# Fitting an antibody to a bacterial DUF3253 protein

The starting design is an antibody Fv set against a largely helical face of a bacterial DUF3253 domain-containing protein.

Target: MSKASDAAPDVNIQEREIETRMLELLGQRSPGSSICPSDVARSLASEERAWRALMEPVRSTAESLARRGVVRVTQGTSDVDLSQPVKGPVRIRRGADWPE

Starting design: VH: DVQLQESGPSLVKPSQTLSLTCSVTGDSINIYSWSWIRKFPGNRLEYMGYVDRTGDAYYNPSLKSRISITRDTSKNQYYLDLNSVTTEDTATYYCANLLLEYWGQGTLVTVSA VL: DIVLTQSPATLSVTPGNSVSLSCRASQSVNIFFHWYQQKSHESPRLLIKYVSTLESGIPSRFSGSGSGTDFTLSINSVETEDFGMYFCQQSSISPATFGGGTKLEIK

Predicted complex (target, then binder):
């Protein structure tokens, strides 16, 4: 007997869209490489106003994935927690639970 | 280039389960999310749901008790099962990626006694 | 669910003229707003994503604008291949929803 539904309501469809692009971009790089949040935003939208509006959602998505270990958010070699104030640019890298 | 193709029956009787397959070529389905959309007579489109890269599925609440979306990465396919169909489920069914950038050709499924 | 209301339902135009299609959302969808074209006997095709970003391979005569709840698709100098249905879509709030469509037809 198949389940008709086995997932919670998806109130974060925009997070899933951003997650998809983030993982695609990072997966296209070598395992030790990194991307920045603006790489994700610019890959989604080319107009400056649009991709700048995506920056906060992108950072929020990175934070969510980092809590799950899928990615790491770093400054230099140190992990940073985006749920806290963070000054300066950050990088997104594959985490310990990276899929594959 | 990524290509998607729906397959399955074109006629289903009321109360039965509508089962469709989407075959994906040109890339692996492993790390992406994949959607089902349908278009009713009269040009109304409905987003049905998607399956994510971990195999977890997410459904439109209007369908949640009747719908199942699954995948088989070894066959590079994903599936739609819609239970207990009625004539109101008559539509053209499309598979697509999450971002709706790539669409299959669509398959008309008629639900009729 | 977010309701997207497209207007007009049908728009008749002579090729070479320009048109604008409207879509209004029942509440803000931020920039998570997209436009699709569907010609007879074809699947939907993504034209514009995130309000204003033209999808690869789409002619530059198409453009998108708007914000929040009010969005416009513009076609500068309509060509004969542009006739068909146009749908707006939002992905801000689950479930994703589509507008009812605008039929662009030859005058």
């Amino acid at each position: 007997m198949s389940k008709a539904s086995d997932a919670a309501p998806d109130v974060n469809i925009q997070e899933r869209e951003i997650e998809t692009r983030m993982l695609e971009l990072l997966g296209q790089r070598s395992p030790g490489s990194s991307i920045c949040p603006s790489d994700v935003a610019r890959s989604l939208a080319s107009e400056e106003r649009a991709w700048r509006a995506l920056m906060e959602p992108v950072r929020s998505t990175a934070e969510s994935l980092a809590r799950r270990g899928v990615v790491r958010v770093t400054q230099g070699t140190s992990d940073v927690d985006l749920s806290q104030p963070v000054k300066g640019p950050v990088r997104i890298r594959r985490g310990a639970d990276w899929p594959e | 280039d990524v290509q998607l193709q729906e397959s399955g029956p074109s006629l289903v009787k009321p109360s039965q389960t509508l089962s469709l397959t989407c075959s994906v070529t040109g890339d692996s389905i492993n790390i992406y999310s994949w959607s089902w959309i349908r278009k009713f007579p009269g040009n109304r489109l409905e987003y049905m749901g998607y399956v994510d890269r971990t195999g977890d599925a997410y459904y439109n609440p209007s369908l949640k008790s009747r719908i199942s979306i699954t995948r088989d990465t070894s066959k590079n396919q994903y599936y739609l099962d819609l239970n207990s169909v009625t004539t109101e489920d008559t539509a053209t069914y499309y598979c697509a990626n999450l971002l709706l950038e790539y669409w299959g050709q669509g398959t008309l499924v008629t639900v009729s006694a | 669910d977010i309701v997207l209301t497209q207007s007009p339902a049908t728009l008749s135009v002579t090729p070479g003229n320009s048109v604008s299609l409207s879509c209004r959302a029942s509440q803000s969808v931020n920039i998570f707003f997209h436009w699709y074209q569907q010609k007879s006997h074809e699947s939907p095709r993504l034209l514009i994503k995130y309000v204003s970003t033209l999808e690869s391979g789409i002619p530059s005569r198409f453009s998108g604008s708007g914000s929040g709840t009010d969005f416009t698709l513009s076609i500068n100098s309509v060509e004969t291949e542009d006739f068909g249905m146009y749908f707006c879509q939002q992905s801000s709030i689950s479930p994703a929803t589509f507008g009812g469509g605008t039929k662009l037809e030859i005058k």

Numbering runs sequentially along each chain, and residues without a chain label belong to the target. The heavy-chain loops cover Arg16, Glu17, Thr20 and Leu23, with salt bridges to Glu19 and Arg21. The light-chain loops reach Ile13, Gln14, Glu17, Leu44 through Glu47, and Leu54. All structures and effects on binding here are a model's estimates, not measurements.

## Step 1

Heavy-chain Tyr32 rests against Thr20. What happens when Y32F removes its hydroxyl?

Result: The variant comes out ahead in the prediction and becomes the working design. The ring now only grazes Thr20 and Glu24, while the light chain gains contacts with Ile13, Gln14 and Ile18, suggesting an indirect benefit from reseating.

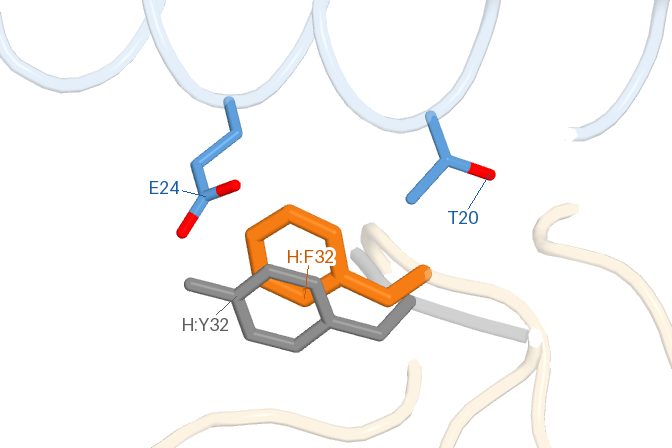
Heavy-chain Y32F near Thr20 and Glu24, with the old side chain gray, the new one orange and target residues blue. These views use one predicted model apiece and draw its polar contacts as dashes; the text counts only contacts that most of the models share.

## Step 2

Heavy-chain Leu99 lies against Glu17. How does the positive charge of L99K fare?

Result: Predicted affinity decreases sharply, and no reliable pose emerges. Despite the neighboring acid, this site may need compact, nonpolar packing.

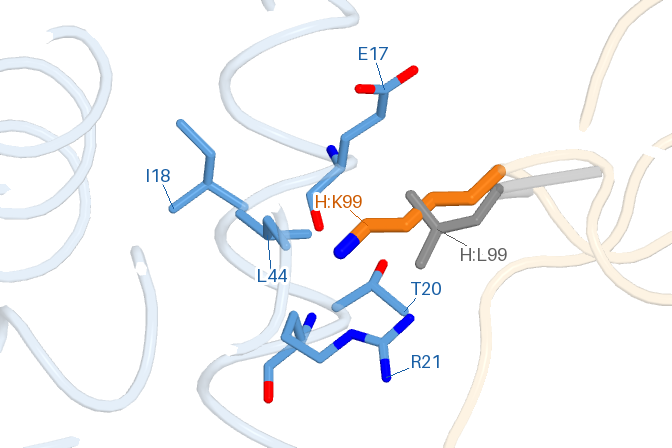
Heavy-chain L99K overlaid on the earlier pose, near Glu17, Thr20 and Arg21.

## Step 3

Heavy-chain Asn30 has no steady partner, light-chain Thr53 hydrogen-bonds to the Ser46 backbone, and light-chain Ala96 grazes Ile13. What follows from heavy-chain N30Y + light-chain T53L + A96F?

Result: The variant scores far below the working design, with its placement uncertain. Leucine cannot make threonine's hydrogen bond, but either new ring could also cause crowding.

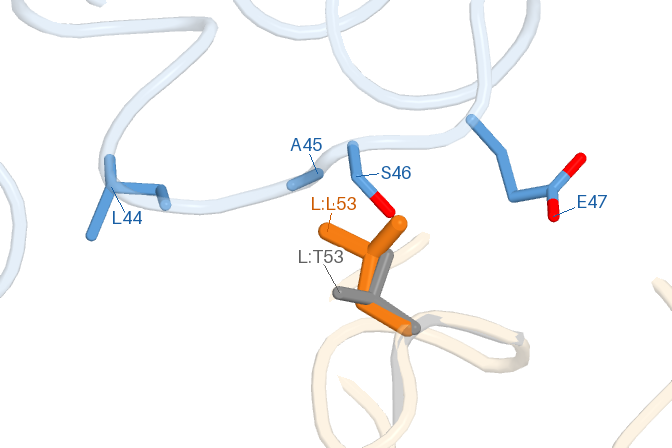
Light-chain T53L overlaid on the earlier pose, near Ala45 and Ser46.

## Step 4

Heavy-chain Leu98 nestles among Ile13, Arg16 and Glu17. What does L98Y do there?

Result: It is predicted to destabilize the complex greatly, leaving no trustworthy pose. Tyrosine is probably a poor fit for this central space.

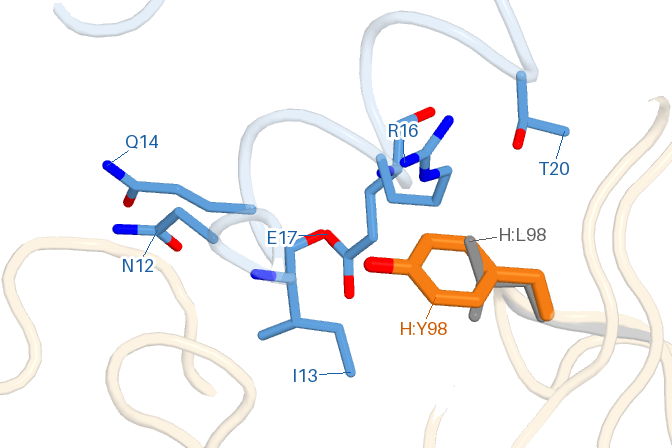
Heavy-chain L98Y overlaid on the earlier pose, near Ile13, Arg16 and Glu17.

## Step 5

Light-chain Tyr50 hydrogen-bonds to Glu17 and leans on Leu44 and Ala45. How does Y50H compare?

Result: It falls far behind in the prediction. Histidine touches Leu44 and bonds to its backbone, but loses Glu17 and Ala45. Tyrosine's reach and hydroxyl seem to let it link both patches.

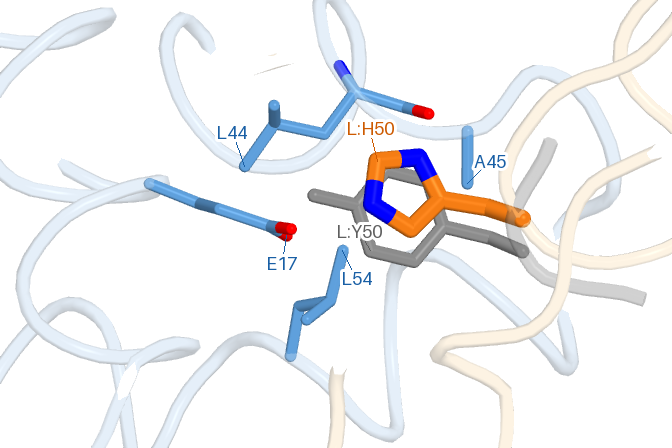
Light-chain Y50H near Glu17, Leu44 and Ala45.

## Step 6

Heavy-chain Tyr58 hydrogen-bonds to Arg16, while heavy-chain Leu98 and light-chain Tyr50 both meet Glu17. What comes of heavy-chain Y58E + L98I + light-chain Y50F?

Result: Predicted affinity decreases steeply, and the model cannot settle on a pose. Phenylalanine lacks the hydroxyl for Glu17, though any of these substitutions could be responsible.

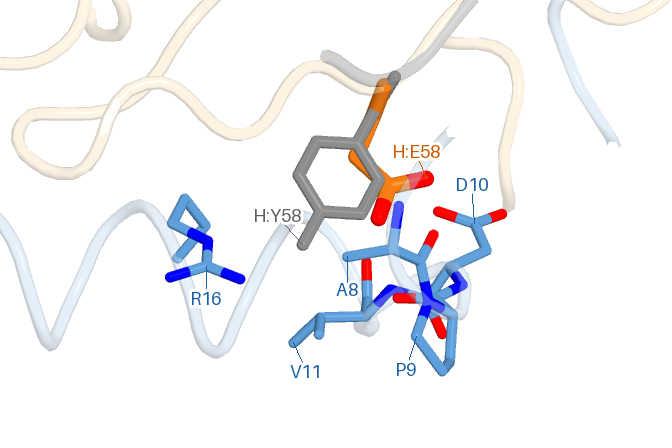
Heavy-chain Y58E overlaid on the earlier pose, near Asp10 and Arg16.

## Step 7

Heavy-chain Thr54 and Ala57 make no lasting contact, and light-chain Ile93 brushes Ile13. What is the effect of heavy-chain T54F + A57T + light-chain I93V?

Result: The variant scores far above the working design and replaces it. Heavy-chain Phe54 settles against Leu23, Arg68, Val70 and Pro99, and heavy-chain Arg53 bonds to the Pro99 backbone. The other new side chains touch little or nothing. Covering this largely hydrophobic patch is the likeliest explanation, although it is not tested alone.

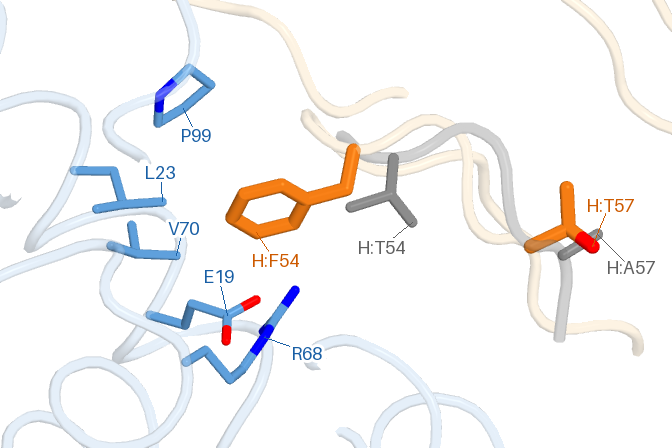
Heavy-chain T54F + A57T, with Leu23, Arg68, Val70 and Pro99.

## Step 8

Heavy-chain Phe54 covers that patch, heavy-chain Asp56 has no steady partner, and heavy-chain Leu99 touches Glu17 and Thr20. How does heavy-chain F54V + D56H + L99K perform?

Result: It comes out far behind in the prediction. Valine loses the patch, histidine merely brushes Ser5, and lysine skims Glu17, Arg21 and Leu44. Lost packing probably compounds the lysine penalty seen in step 2.

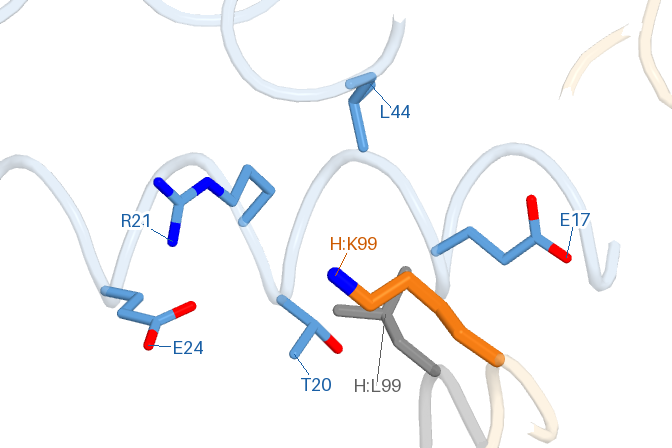
Heavy-chain L99K near Glu17, Arg21 and Leu44.

## Step 9

Heavy-chain Tyr50 contacts Ile13 and hydrogen-bonds to Arg16. What if it changes along with the hydrophobic contacts at heavy-chain Phe54 and Leu99, in heavy-chain Y50F + F54V + L99F?

Result: Predicted affinity decreases markedly, with no dependable pose. A missing hydroxyl, an uncovered patch and added bulk beside Glu17 are all plausible causes.

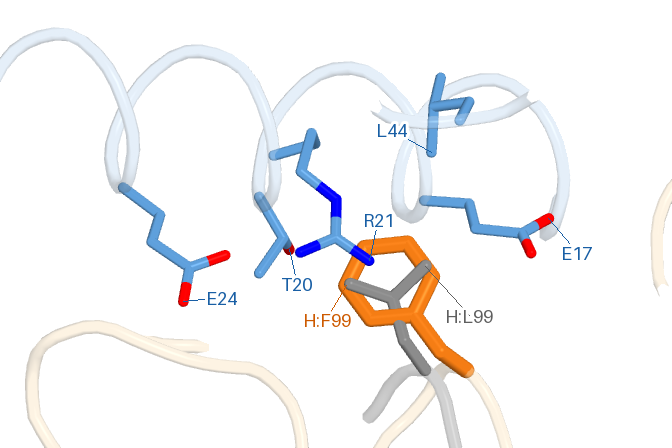
Heavy-chain L99F near Glu17 and Thr20.

## Step 10

Heavy-chain Phe32 and Thr57 now lack steady contacts, while heavy-chain Arg53 touches Leu23 and bonds to the Pro99 backbone. Where does heavy-chain F32L + R53I + T57A land?

Result: It scores below the working design. Leucine reaches Glu24, but isoleucine keeps only Leu23. Heavy-chain Phe54 also loses Leu23, and heavy-chain Asp52 loses a salt bridge to Arg16, suggesting a loosened loop.

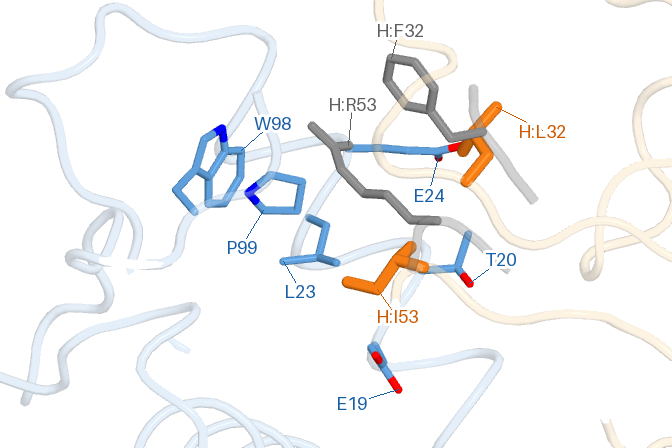
Heavy-chain R53I + F32L near Leu23, Glu24 and Pro99.

## Step 11

Light-chain Ser92 hydrogen-bonds to Gln14 through both backbone and side chain. What does the extra methyl of S92T do?

Result: The substitution is predicted to destabilize the complex substantially. Its backbone bond survives, but its side-chain bond goes, as do those from light-chain Ser91 to Gln14 and light-chain Tyr50 to Glu17. Branching next to the backbone may distort the loop.

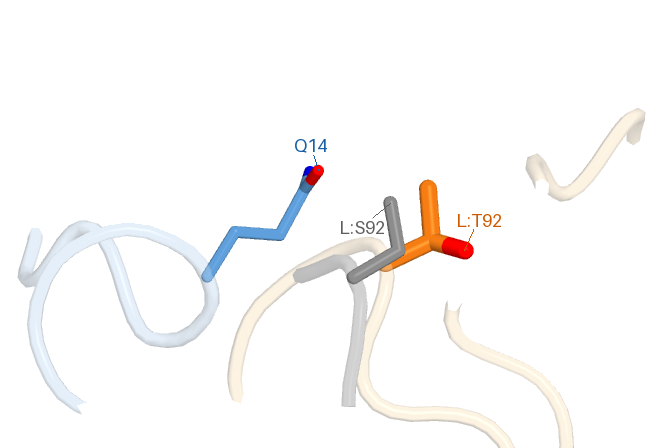
Light-chain S92T beside Gln14.

## Step 12

Heavy-chain Tyr50 bonds to Arg16, heavy-chain Phe54 covers the Leu23 patch, and light-chain Thr53 bonds to Ser46. How does heavy-chain Y50R + F54I + light-chain T53I fare?

Result: The variant lands far behind in the prediction, without a credible pose. Arginine may repel Arg16, while the isoleucines give up a ring and a hydroxyl.

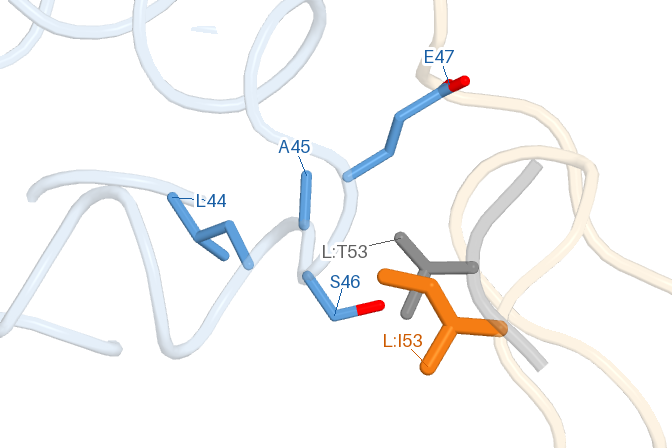
Light-chain T53I near Ala45 and Ser46.

## Step 13

Light-chain Ile31 touches Leu54, light-chain Ser92 bonds to Gln14, and light-chain Ser94 bonds to Asn12 and Ile13. What follows from light-chain I31S + S92H + S94V?

Result: Predicted affinity decreases greatly, and the placement is unresolved. Lost hydrophobic contact, disrupted hydrogen bonding or both could be to blame.

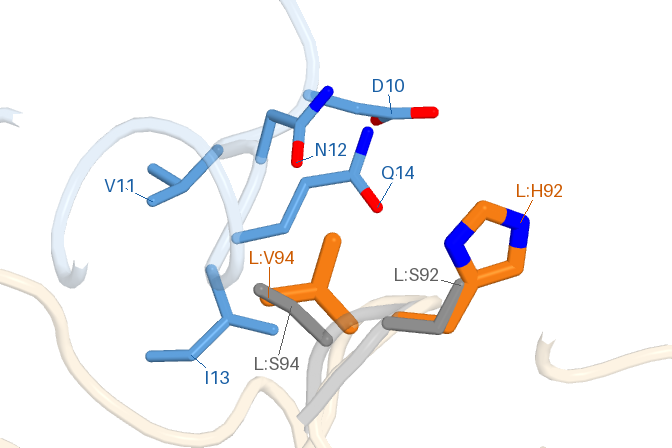
Light-chain S94V + S92H near Asn12, Ile13 and Gln14.

## Step 14

Heavy-chain Phe54 covers its patch, heavy-chain Asp56 has no steady partner, and light-chain Ser91 bonds to Gln14 and Glu17. What about heavy-chain F54M + D56S + light-chain S91N?

Result: This combination scores below the working design. Methionine touches Glu19, Leu23 and Pro99 but misses Arg68 and Val70, and serine grazes Asp6 and Ala7. Asparagine keeps both bonds, yet light-chain Tyr50 loses its bond to Glu17. Either loss may contribute.

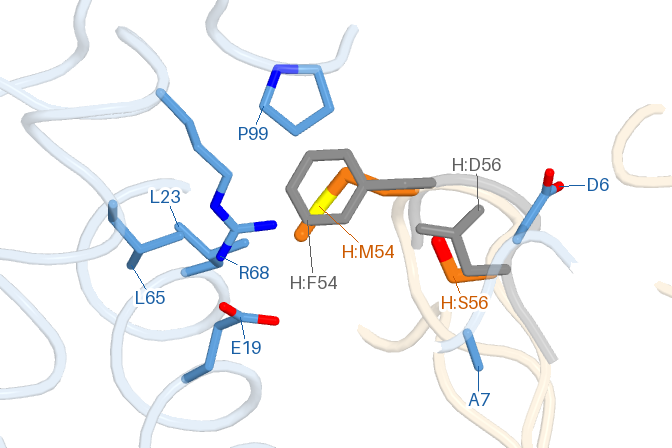
Heavy-chain F54M + D56S, with Glu19, Leu23, Arg68 and Pro99.

## Step 15

Heavy-chain Arg53 meets Leu23 and Pro99, light-chain Val51 has no steady contact, and light-chain Ser92 bonds to Gln14. What does heavy-chain R53F + light-chain V51A + S92F bring?

Result: The prediction is about level, so the working design stays. Heavy-chain Phe53 covers Leu23, Val70 and Pro99, but heavy-chain Phe54 loses Leu23 and Pro99, apparently an even trade. Light-chain Phe92 lies against Gln14 and keeps the backbone bond, so a hydroxyl there seems dispensable.

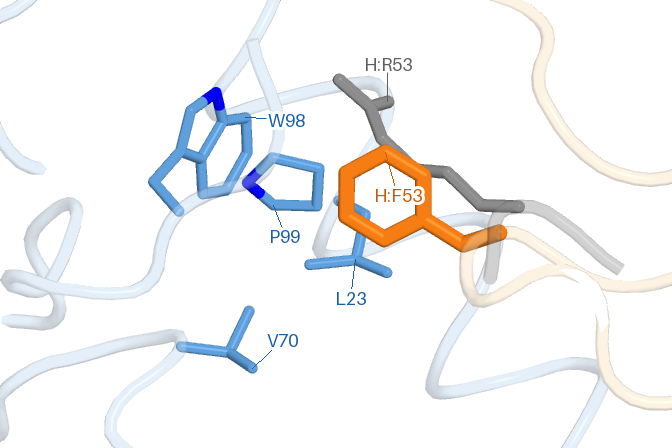
Heavy-chain R53F near Leu23, Val70 and Pro99.

## Step 16

Light-chain Ser52 hydrogen-bonds to Glu47. What changes with S52N?

Result: Predicted affinity is essentially unchanged, and the substitution is not kept. Asparagine touches Glu47 without the hydrogen bond, which suggests that bond is worth little.

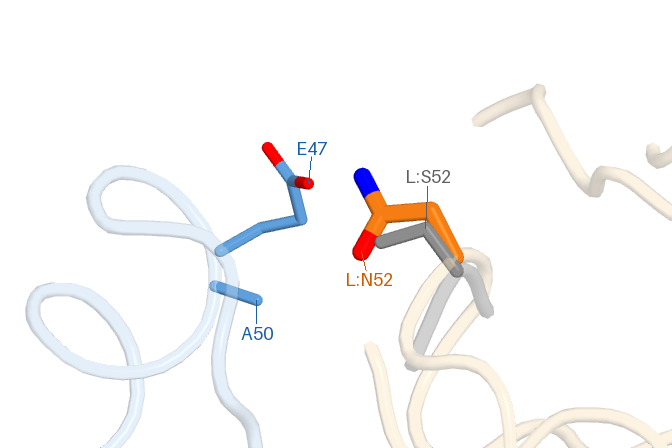
Light-chain S52N near Glu47 and Ala50.

## Step 17

Heavy-chain Asp52 pairs with Arg16 but sits near the like-charged Glu19. Light-chain Ile31 touches Leu54, and light-chain Val51 has no steady partner. How does heavy-chain D52T + light-chain I31V + V51E compare?

Result: It comes out ahead in the prediction and becomes the working design. Threonine rests against Arg16, while heavy-chain Asp56 takes over the salt bridge. Valine touches Ala50 and Leu54, and glutamate pairs with Arg49. Better charge matching probably helps, though no substitution is isolated.

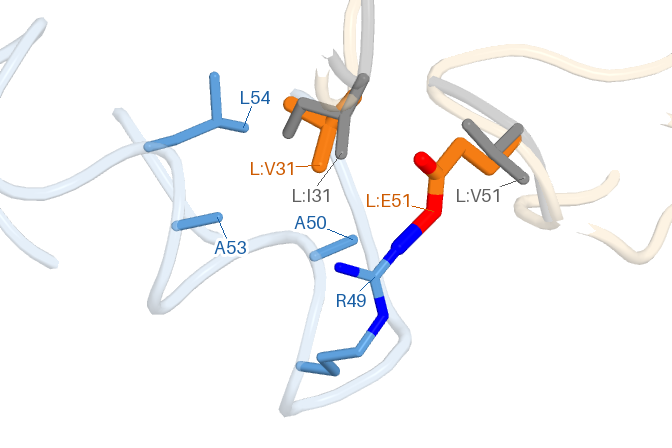
Light-chain I31V + V51E near Arg49, Ala50 and Leu54.

## What the target wants

The best design carries heavy-chain Y32F + D52T + T54F + A57T and light-chain I31V + V51E + I93V. It scores far above the start, with a confidently predicted interface.

Final design: VH: DVQLQESGPSLVKPSQTLSLTCSVTGDSINIFSWSWIRKFPGNRLEYMGYVTRFGDTYYNPSLKSRISITRDTSKNQYYLDLNSVTTEDTATYYCANLLLEYWGQGTLVTVSA VL: DIVLTQSPATLSVTPGNSVSLSCRASQSVNVFFHWYQQKSHESPRLLIKYESTLESGIPSRFSGSGSGTDFTLSINSVETEDFGMYFCQQSSVSPATFGGGTKLEIK

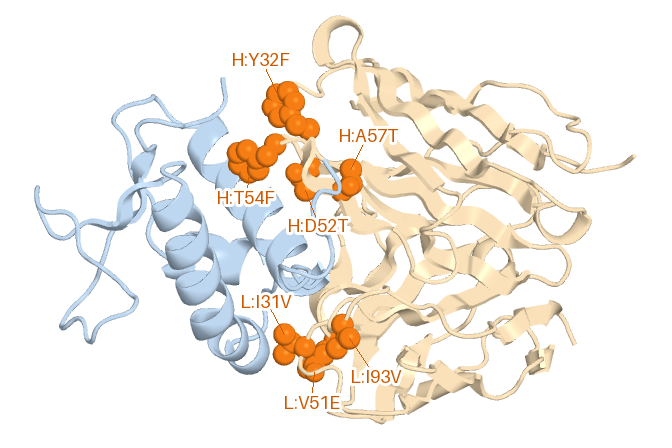
The final complex, with the target pale blue, the binder pale orange and the changed side chains as orange spheres.

The predictions favor an aromatic ring at heavy-chain 54 over Leu23, Val70 and Pro99, and leucines at heavy-chain 98 and 99 against the helix bearing Glu17. They favor tyrosine at light-chain 50 for Glu17 and serines at light-chain 91, 92 and 94 along Asn12 to Gln14. Less directly, they support heavy-chain Tyr50 for Arg16 and light-chain Thr53 for Ser46.

In the best model, acids at heavy-chain 56, heavy-chain 101 and light-chain 51 meet the target's arginines, while heavy-chain 52 stays neutral near Glu19.

The clearest things to avoid, by these predictions, are tyrosine at heavy-chain 98, lysine at heavy-chain 99, histidine at light-chain 50 and threonine at light-chain 92. Every variant that gives up heavy-chain Phe54 also falls behind, though always with other substitutions present.